Client: My target is deoxyuridine 5'-triphosphate nucleotidohydrolase from Archaeoglobales: MCVLTSSEIKERIERDGLIRDYIDLDVQLQPNGFDCTLRSIARIRGVGRVDFDNKERKIPEVEEIDFQNWVYLPRGVYRAYINEVIKLSDDLMAIGRPRSSIVRCGANILTAVWDAGYEGRSEVSLVVYNDLGLWLKRNARIMQLIFLRLKSKTNIYSGIYKYENI

My starting design is a 76-residue minibinder: NQLQRDTVFAVQSLAEAVPEDLRPQAEAILERAKRAGAAEIIRQLRDMLAGVSPSDEDSRDMIRMVIQVIEERANQ

This is the structural model for those sequences.
């Protein structure tokens, strides 16, 4: 009873607003997860720095890629933005995995962990390994979130990405 | 060079993505991309775009995206 089922995800959407700004709930709900959709894509511009206490941390800026319906992504690494806003209560966390279609096309979705208490329109890394690149349509389903019930309630996320892109 | 390789890959990807009636034109541009510079390929892609029906939004989007990618790589 650790991983939320489709019906449990739906109940949490209704009860707690677990996920909002989705395109089509019936299509996006999966047996044990939820498929998130592509809002926008950006190039990573600049050098990043990561340290222990975040006092010297530098997150590079991004440059959004303009497109109408289809975007062409040559081999490379991109920041991808989803449509959905994720809101986790103090009893849930989440992890994300690429949809199998993304993997089969020679690409990957890299994520961090979604901590309890996080709320935001999430950003992920999209890595295109395929030499011929990847075509993505706006609102393509790109990543599945899996929601894990914590054994007990915990302190909530208070990091700098809380309320991102809302 | 890297710009030429990027151009060839982008045009090849376009040729595989467009409808069959556009494929011969994309393939001709691909063959030219193996020998020509990016500016000439951009011009040929713009000519291709001009010939695509306004109602074929997907093909027009794909051609515009390939032009955009080649232009951006040429400016790096």
């Amino acid at each position: 009873m650790c991983v939320l089922t489709s019906s449990e995800i739906k109940e949490r959407i209704e009860r707690d607003g677990l996920i909002r700004d989705y395109i089509d709930l019936d299509v996006q709900l999966q047996p044990n997860g939820f498929d998130c959709t592509l809002r926008s894509i950006a190039r990573i511009r600049g050098v990043g720095r990561v340290d222990f206490d975040n006092k010297e941390r530098k997150i590079p800026e991004v440059e959004e890629i303009d497109f109408q319906n289809w975007v062409y992504l040559p081999r490379g690494v991109y920041r991808a933005y989803i449509n959905e806003v994720i809101k986790l209560s103090d009893d849930l966390m989440a992890i994300g995995r690429p949809r199998s279609s993304i993997v089969r096309c020679g690409a990957n979705i890299l994520t961090a962990v979604w901590d309890a208490g996080y709320e935001g329109r999430s950003e992920v890394s999209l890595v295109v390994y395929n030499d011929l690149g990847l075509w993505l349509k706006r609102n393509a389903r790109i990543m599945q979130l899996i929601f894990l019930r914590l054994k007990s309630k915990t302190n909530i996320y208070s990091g700098i990405y809380k309320y991102e892109n809302i | 060079n890297q710009l030429q390789r990027d151009t060839v890959f982008a045009v090849q990807s376009l040729a595989e993505a467009v409808p069959e009636d556009l494929r011969p034109q994309a393939e001709a541009i691909l063959e030219r991309a193996k020998r020509a510079g990016a500016a000439e390929i951009i011009r040929q892609l713009r000519d291709m775009l001009a010939g695509v029906s306004p109602s074929d939004e997907d093909s027009r989007d794909m051609i515009r995206m390939v032009i955009q990618v080649i232009e951006e790589r040429a400016n790096q």

Where does it sit?

Consultant: Binder helices 1 and 4 cover target strands bearing Trp70, Val71, Tyr72 and Trp135, plus loops carrying Asn69, Pro74 and Leu132. All structures and binding outcomes here are computed, not measured.

Client: In the binder, Ala10 and Ser13 touch target Tyr72, with Ser13 hydrogen-bonding to target Trp135 and the Leu132 backbone. Asp61 bonds to the target's Asn69 backbone, and Glu72 pairs with its Arg43. Would I regret ordering Ala10Leu/Ser13Ala/Asp61Glu/Glu72Pro?

Consultant: Probably; predicted binding is far worse, with no reliable pose. Proline may disrupt helix 4, though no mutation is isolated.

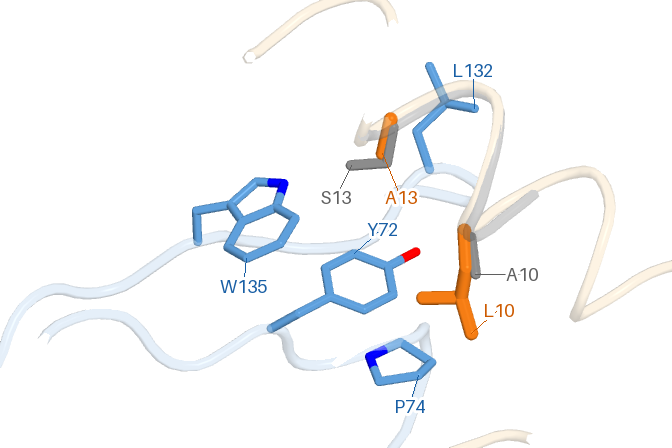
Ser13Ala/Ala10Leu overlaid on the earlier pose near target Tyr72 and Trp135, with old side chains gray, new ones orange and target residues blue. Only one of the repeated predictions is pictured each time, with dashes for its possible hydrogen bonds; only those that persist from model to model count as bonds in the text.

Client: Phe9 in helix 1 rests against target Asp131 and Leu132. Is binding preserved, improved or reduced with Phe9Ile?

Consultant: Improved, in the prediction, making this the baseline. Isoleucine keeps only Leu132, and binder Ala10 loses target Tyr72. A compact hydrophobic group may suit this loop, but the contacts don't explain the gain.

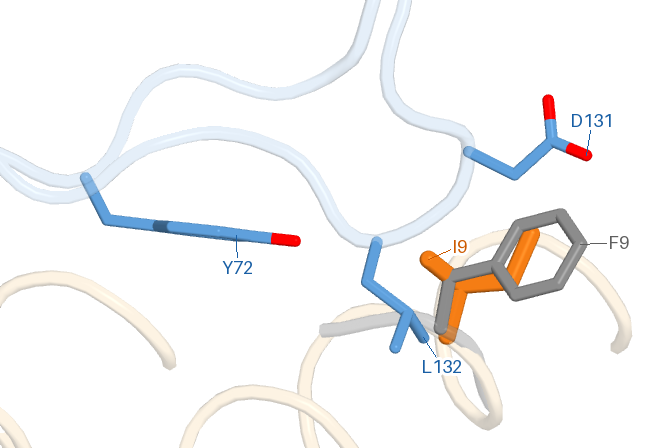
Phe9Ile beside target Tyr72, Asp131 and Leu132.

Client: Does Leu14Lys/Glu16Ser/Asp61Glu/Glu72Asp undermine that baseline? Leu14 and Glu16 graze target Trp135 and Leu132; the others hold target Asn69 and Arg43.

Consultant: Yes, modelled binding falls sharply, leaving no trustworthy placement. Aspartate may be too short to reach Arg43, among other possibilities.

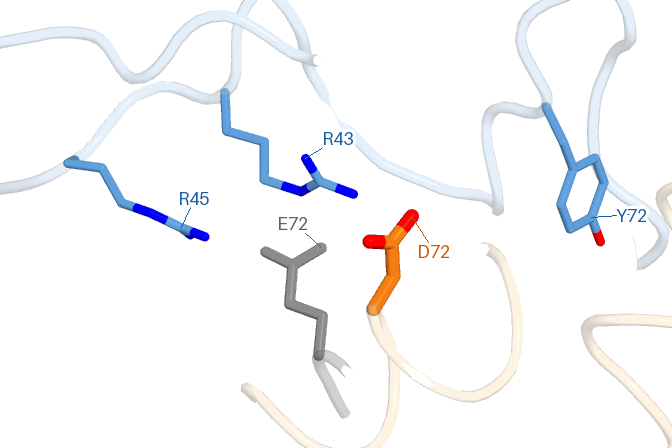
Glu72Asp overlaid on the earlier pose near target Arg43 and Arg45.

Client: Met62 in helix 4 lies against target Trp70 and Trp135. Would Met62Lys be a regrettable order?

Consultant: Probably; expected binding is much weaker. Lysine still touches both rings, but binder Asp58 loses target Trp70 and a salt bridge to Lys137, and binder Met65 loses target Phe67. A charge in this aromatic patch likely unsettles its neighbours.

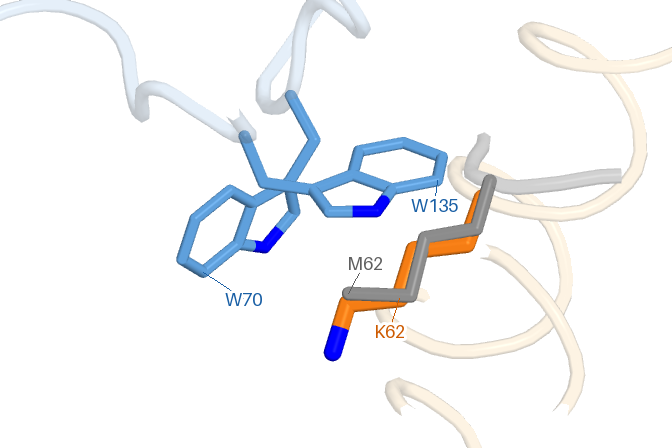
Met62Lys against target Trp70 and Trp135.

Client: Ala17 touches target Trp135, Glu72 pairs with target Arg43, and Arg73 leans on target Pro74. How does binding fare with Ala17Gly/Glu72Gln/Arg73His?

Consultant: It is predicted to drop greatly, and no convincing complex forms. Glycine may loosen helix 1, while neutral glutamine cannot keep the salt bridge.

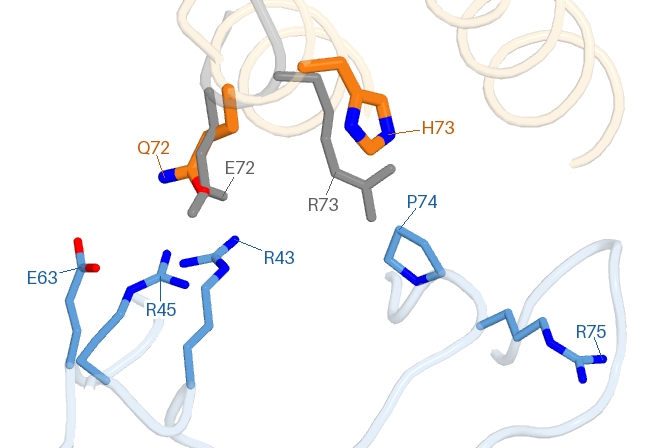
Glu72Gln/Arg73His near target Arg43 and Pro74.

Client: Does Met62Trp/Met65Val/Glu72Asp compromise the baseline? Met62 covers the target's tryptophans, Met65 its Phe67, Val71 and Trp135, and Glu72 meets its Arg43.

Consultant: Yes, severely, by prediction, with no dependable pose. Tryptophan could crowd the rings, and valine suits helices poorly, but their effects can't be separated.

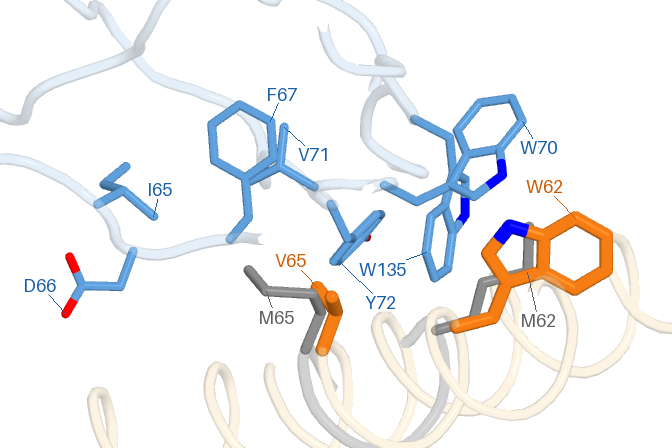
Met65Val/Met62Trp among target Phe67, Trp70, Val71 and Trp135.

Client: Gln12 contacts target Leu132, Glu16 skims it, and Arg73 meets target Pro74. Would I regret Gln12Asp/Glu16Ile/Arg73Ile?

Consultant: Probably; computed binding is far poorer. Asp12 and Ile16 only brush Leu132, and Ile73 leaves Pro74. Those losses seem to outweigh binder Asp61's added packing against target Asn69 and Trp70.

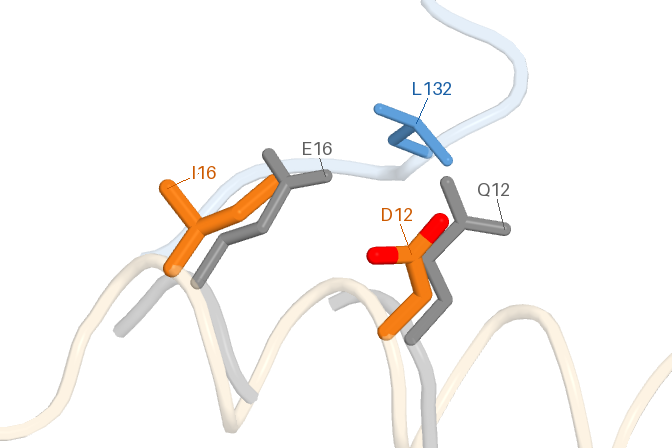
Gln12Asp/Glu16Ile beside target Leu132.

Client: Ser13 nestles among target Tyr72, Leu132 and Trp135. Does binding hold, rise or fall with Ser13Gln alone?

Consultant: It falls steeply in the prediction, and the pose becomes uncertain. Glutamine is probably too long for this close approach.

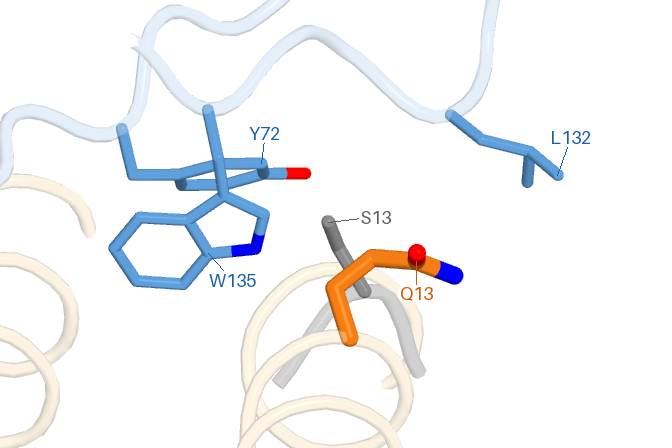
Ser13Gln near target Tyr72, Leu132 and Trp135.

Client: Binder Gln68 only brushes target Ile65 and Asp66 in the baseline. Does Gln68Asn undermine anything?

Consultant: Yes, predicted binding is worse. Asparagine makes no lasting contact, suggesting that the amide needs glutamine's reach.

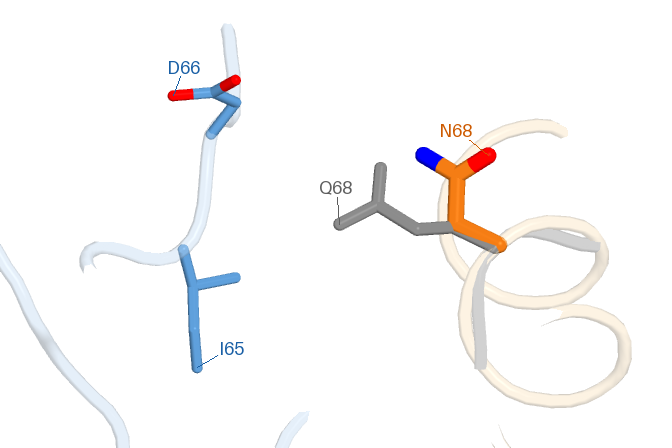
Gln68Asn near target Ile65 and Asp66.

Client: Ser13 bonds to target Trp135 and Leu132, Glu16 grazes the latter, and Met65 covers target Phe67, Val71 and Trp135. Would I be sorry to order Ser13Asn/Glu16Asp/Met65Arg?

Consultant: Probably; modelled binding is much worse, without a credible pose. Asparagine may crowd position 13, and arginine brings bulk and charge to a hydrophobic patch.

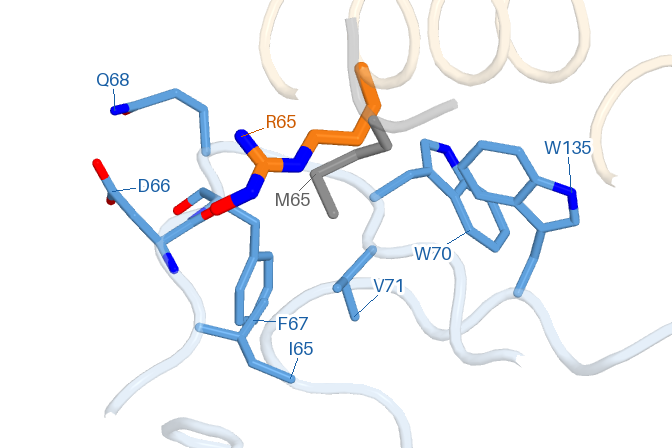
Met65Arg near target Phe67, Val71 and Trp135.

Client: What happens to binding with just Met65Leu, at that same patch?

Consultant: It is greatly reduced in the prediction, with no settled placement. Hydrophobicity alone seems insufficient; branched leucine may not fit where flexible methionine does.

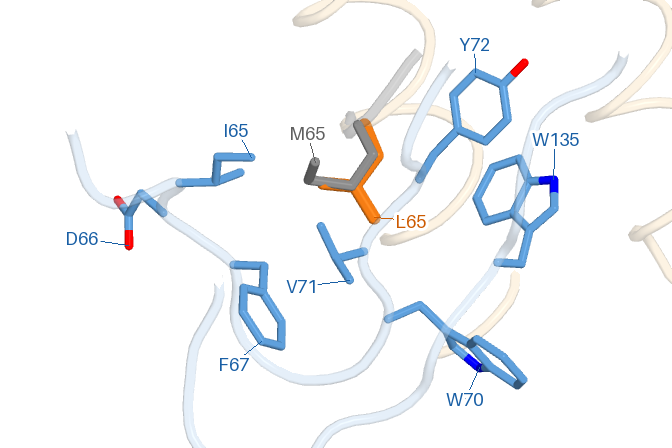
Met65Leu near target Phe67, Val71 and Trp135.

Client: Ile9 touches target Leu132, Ser13 bonds to it and to target Trp135, and Asp58 engages target Trp70 and Lys137. Does Ile9Phe/Ser13Thr/Asp58Glu undercut the baseline?

Consultant: Yes, expected binding suffers heavily, and no clear pose emerges. Phenylalanine reverses the earlier gain, and longer glutamate may misplace the salt bridge.

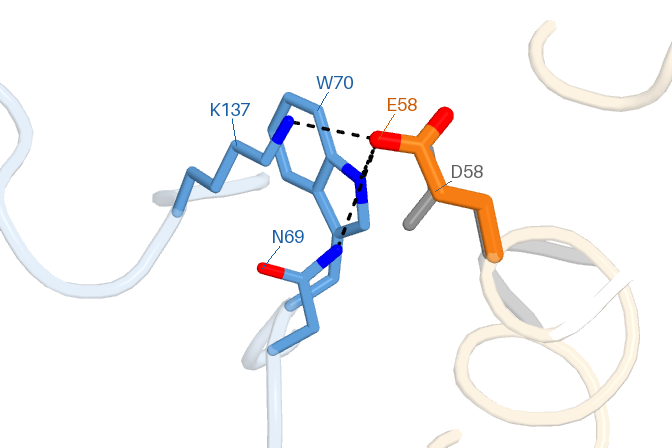
Asp58Glu near target Asn69, Trp70 and Lys137.

Client: Would I regret Ser13Thr/Asp61Ser/Met65Ser? That alters Ser13's hydrogen-bonding site, Asp61's bond to target Asn69, and Met65's packing around target Val71.

Consultant: No, predicted binding improves, and this becomes the baseline. Ser61 and Ser65 touch target Asn69 and Val71 and hydrogen-bond to the backbones of target Trp70 and Tyr72, respectively. Thr13 keeps Tyr72 but loses its hydrogen bonds; binder Ala10 regains Tyr72, while binder Gln12 leaves target Leu132. Short hydroxyl side chains may let helix 4 settle along the strand, though no mutation earns sole credit.

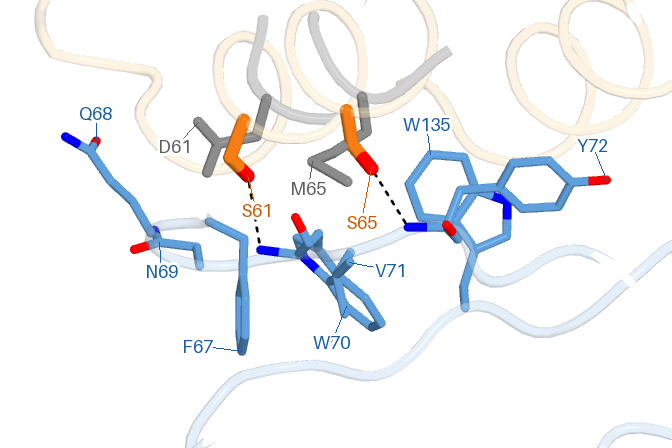
Met65Ser/Asp61Ser along target Asn69, Trp70, Val71 and Tyr72.

Client: Is binding preserved, improved or reduced with Gln12Leu/Thr13Ala/Ala33Ser/Met48His? Only Thr13 has a steady partner, target Tyr72.

Consultant: Improved, as modelled, so all four carry forward. Ala13 keeps Tyr72 and its backbone hydrogen-bonds to target Trp135, while binder Val66 gains Tyr72. The other three make no steady target contact. Alanine may allow a closer fit, but indirect effects from them remain possible.

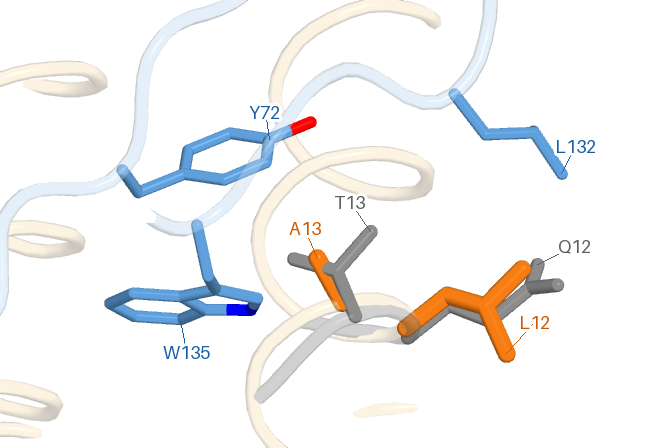
Thr13Ala/Gln12Leu near target Tyr72, Leu132 and Trp135.

Client: Ile9, Ala10 and Met62 meet the target's Leu132, Tyr72 and tryptophans, respectively, while Glu57 skims its Asn69. Does Ile9Val/Ala10Arg/Glu57Asp/Met62Glu undermine the new baseline?

Consultant: Yes, computed binding is far weaker, with no reliable docking. As with lysine, charge at position 62 is a plausible cause, and Arg10 may add crowding.

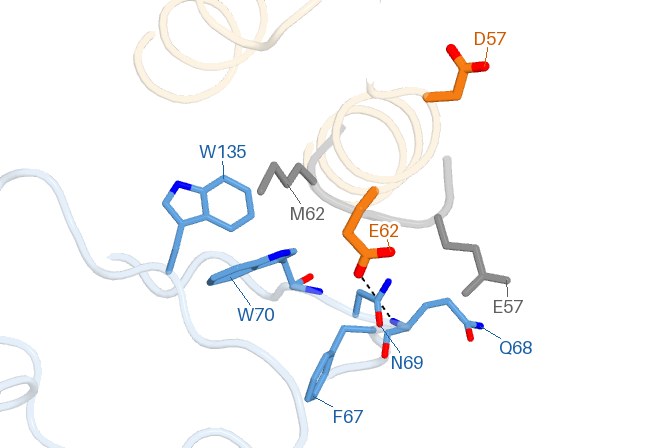
Met62Glu/Glu57Asp near target Asn69, Trp70 and Trp135.

Client: Ala10 presses its methyl group against target Tyr72. Is Ala10Gly an order I'd regret?

Consultant: Probably; predicted binding gets far worse. Glycine hardly reaches the ring and may also destabilize the helix.

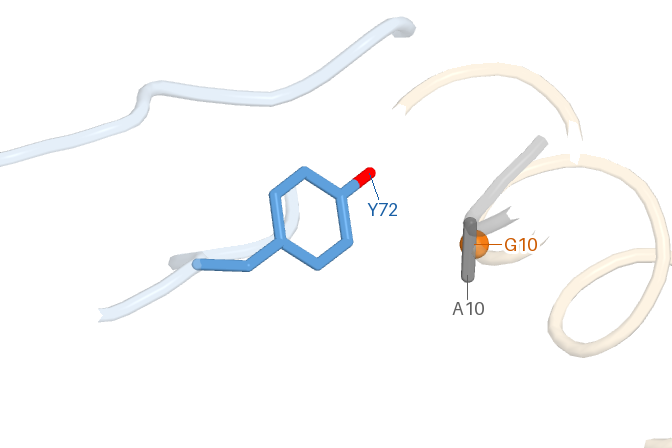
Ala10Gly beside target Tyr72.

Client: Ile9 and Ala10 hold target Leu132 and Tyr72, Leu14 grazes target Trp135, and Arg64 has no steady partner. Where does Ile9Arg/Ala10Phe/Leu14Asn/Arg64Ile leave binding?

Consultant: Greatly reduced, by prediction, with the placement unresolved. Phenylalanine may clash with Tyr72, and polar replacements at 9 and 14 may weaken helix 1's packing.

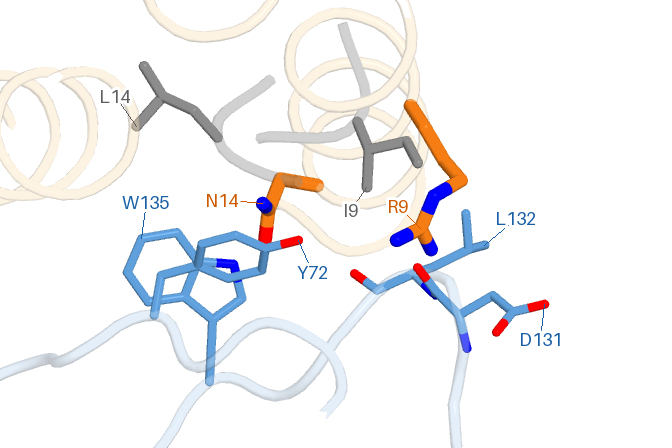
Ile9Arg/Leu14Asn overlaid on the earlier pose near target Leu132 and Trp135.

Client: Which design comes out best?

Consultant: The one carrying Phe9Ile/Gln12Leu/Ser13Ala/Ala33Ser/Met48His/Asp61Ser/Met65Ser, with a confidently modelled interface and far better predicted binding than the start: NQLQRDTVIAVLALAEAVPEDLRPQAEAILERSKRAGAAEIIRQLRDHLAGVSPSDEDSRSMIRSVIQVIEERANQ

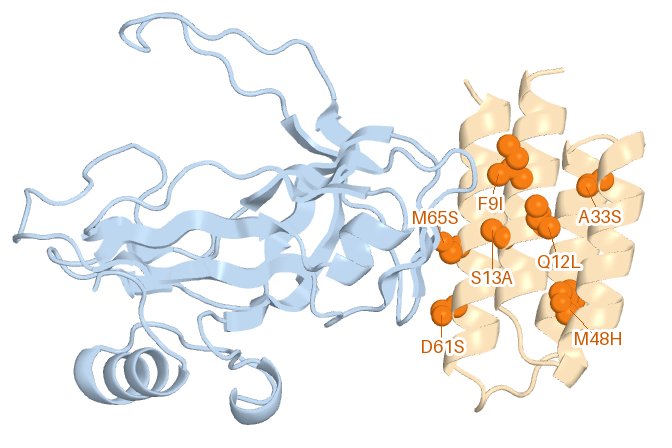
The final complex, with the target pale blue, the binder pale orange and changed side chains as orange spheres.

Client: So what does this target want?

Consultant: On helix 1, the predictions favor isoleucine at 9 against target Leu132, and small residues, here alanines, at 10, 13 and 17 against target Tyr72 and Trp135. On helix 4, they favor Met62 over the target's tryptophans, supported by Val66, with serines at 61 and 65 bonding to the strand backbone. Around that core, binder Asp58 and Glu72 pair with target Lys137 and Arg43, binder Gln68 reaches the target's Asp66 backbone, and binder Val69 and Arg73 cover target Pro74.

Single mutations argue against glycine at 10, glutamine's length at 13, lysine's charge at 62, leucine at 65 and a shorter amide at 68. Designs replacing Asp58 or Glu72 also fare poorly, though always alongside other mutations. Overall, the predictions favor a close fit of compact, uncharged side chains over the aromatic patch, with salt bridges at its edges.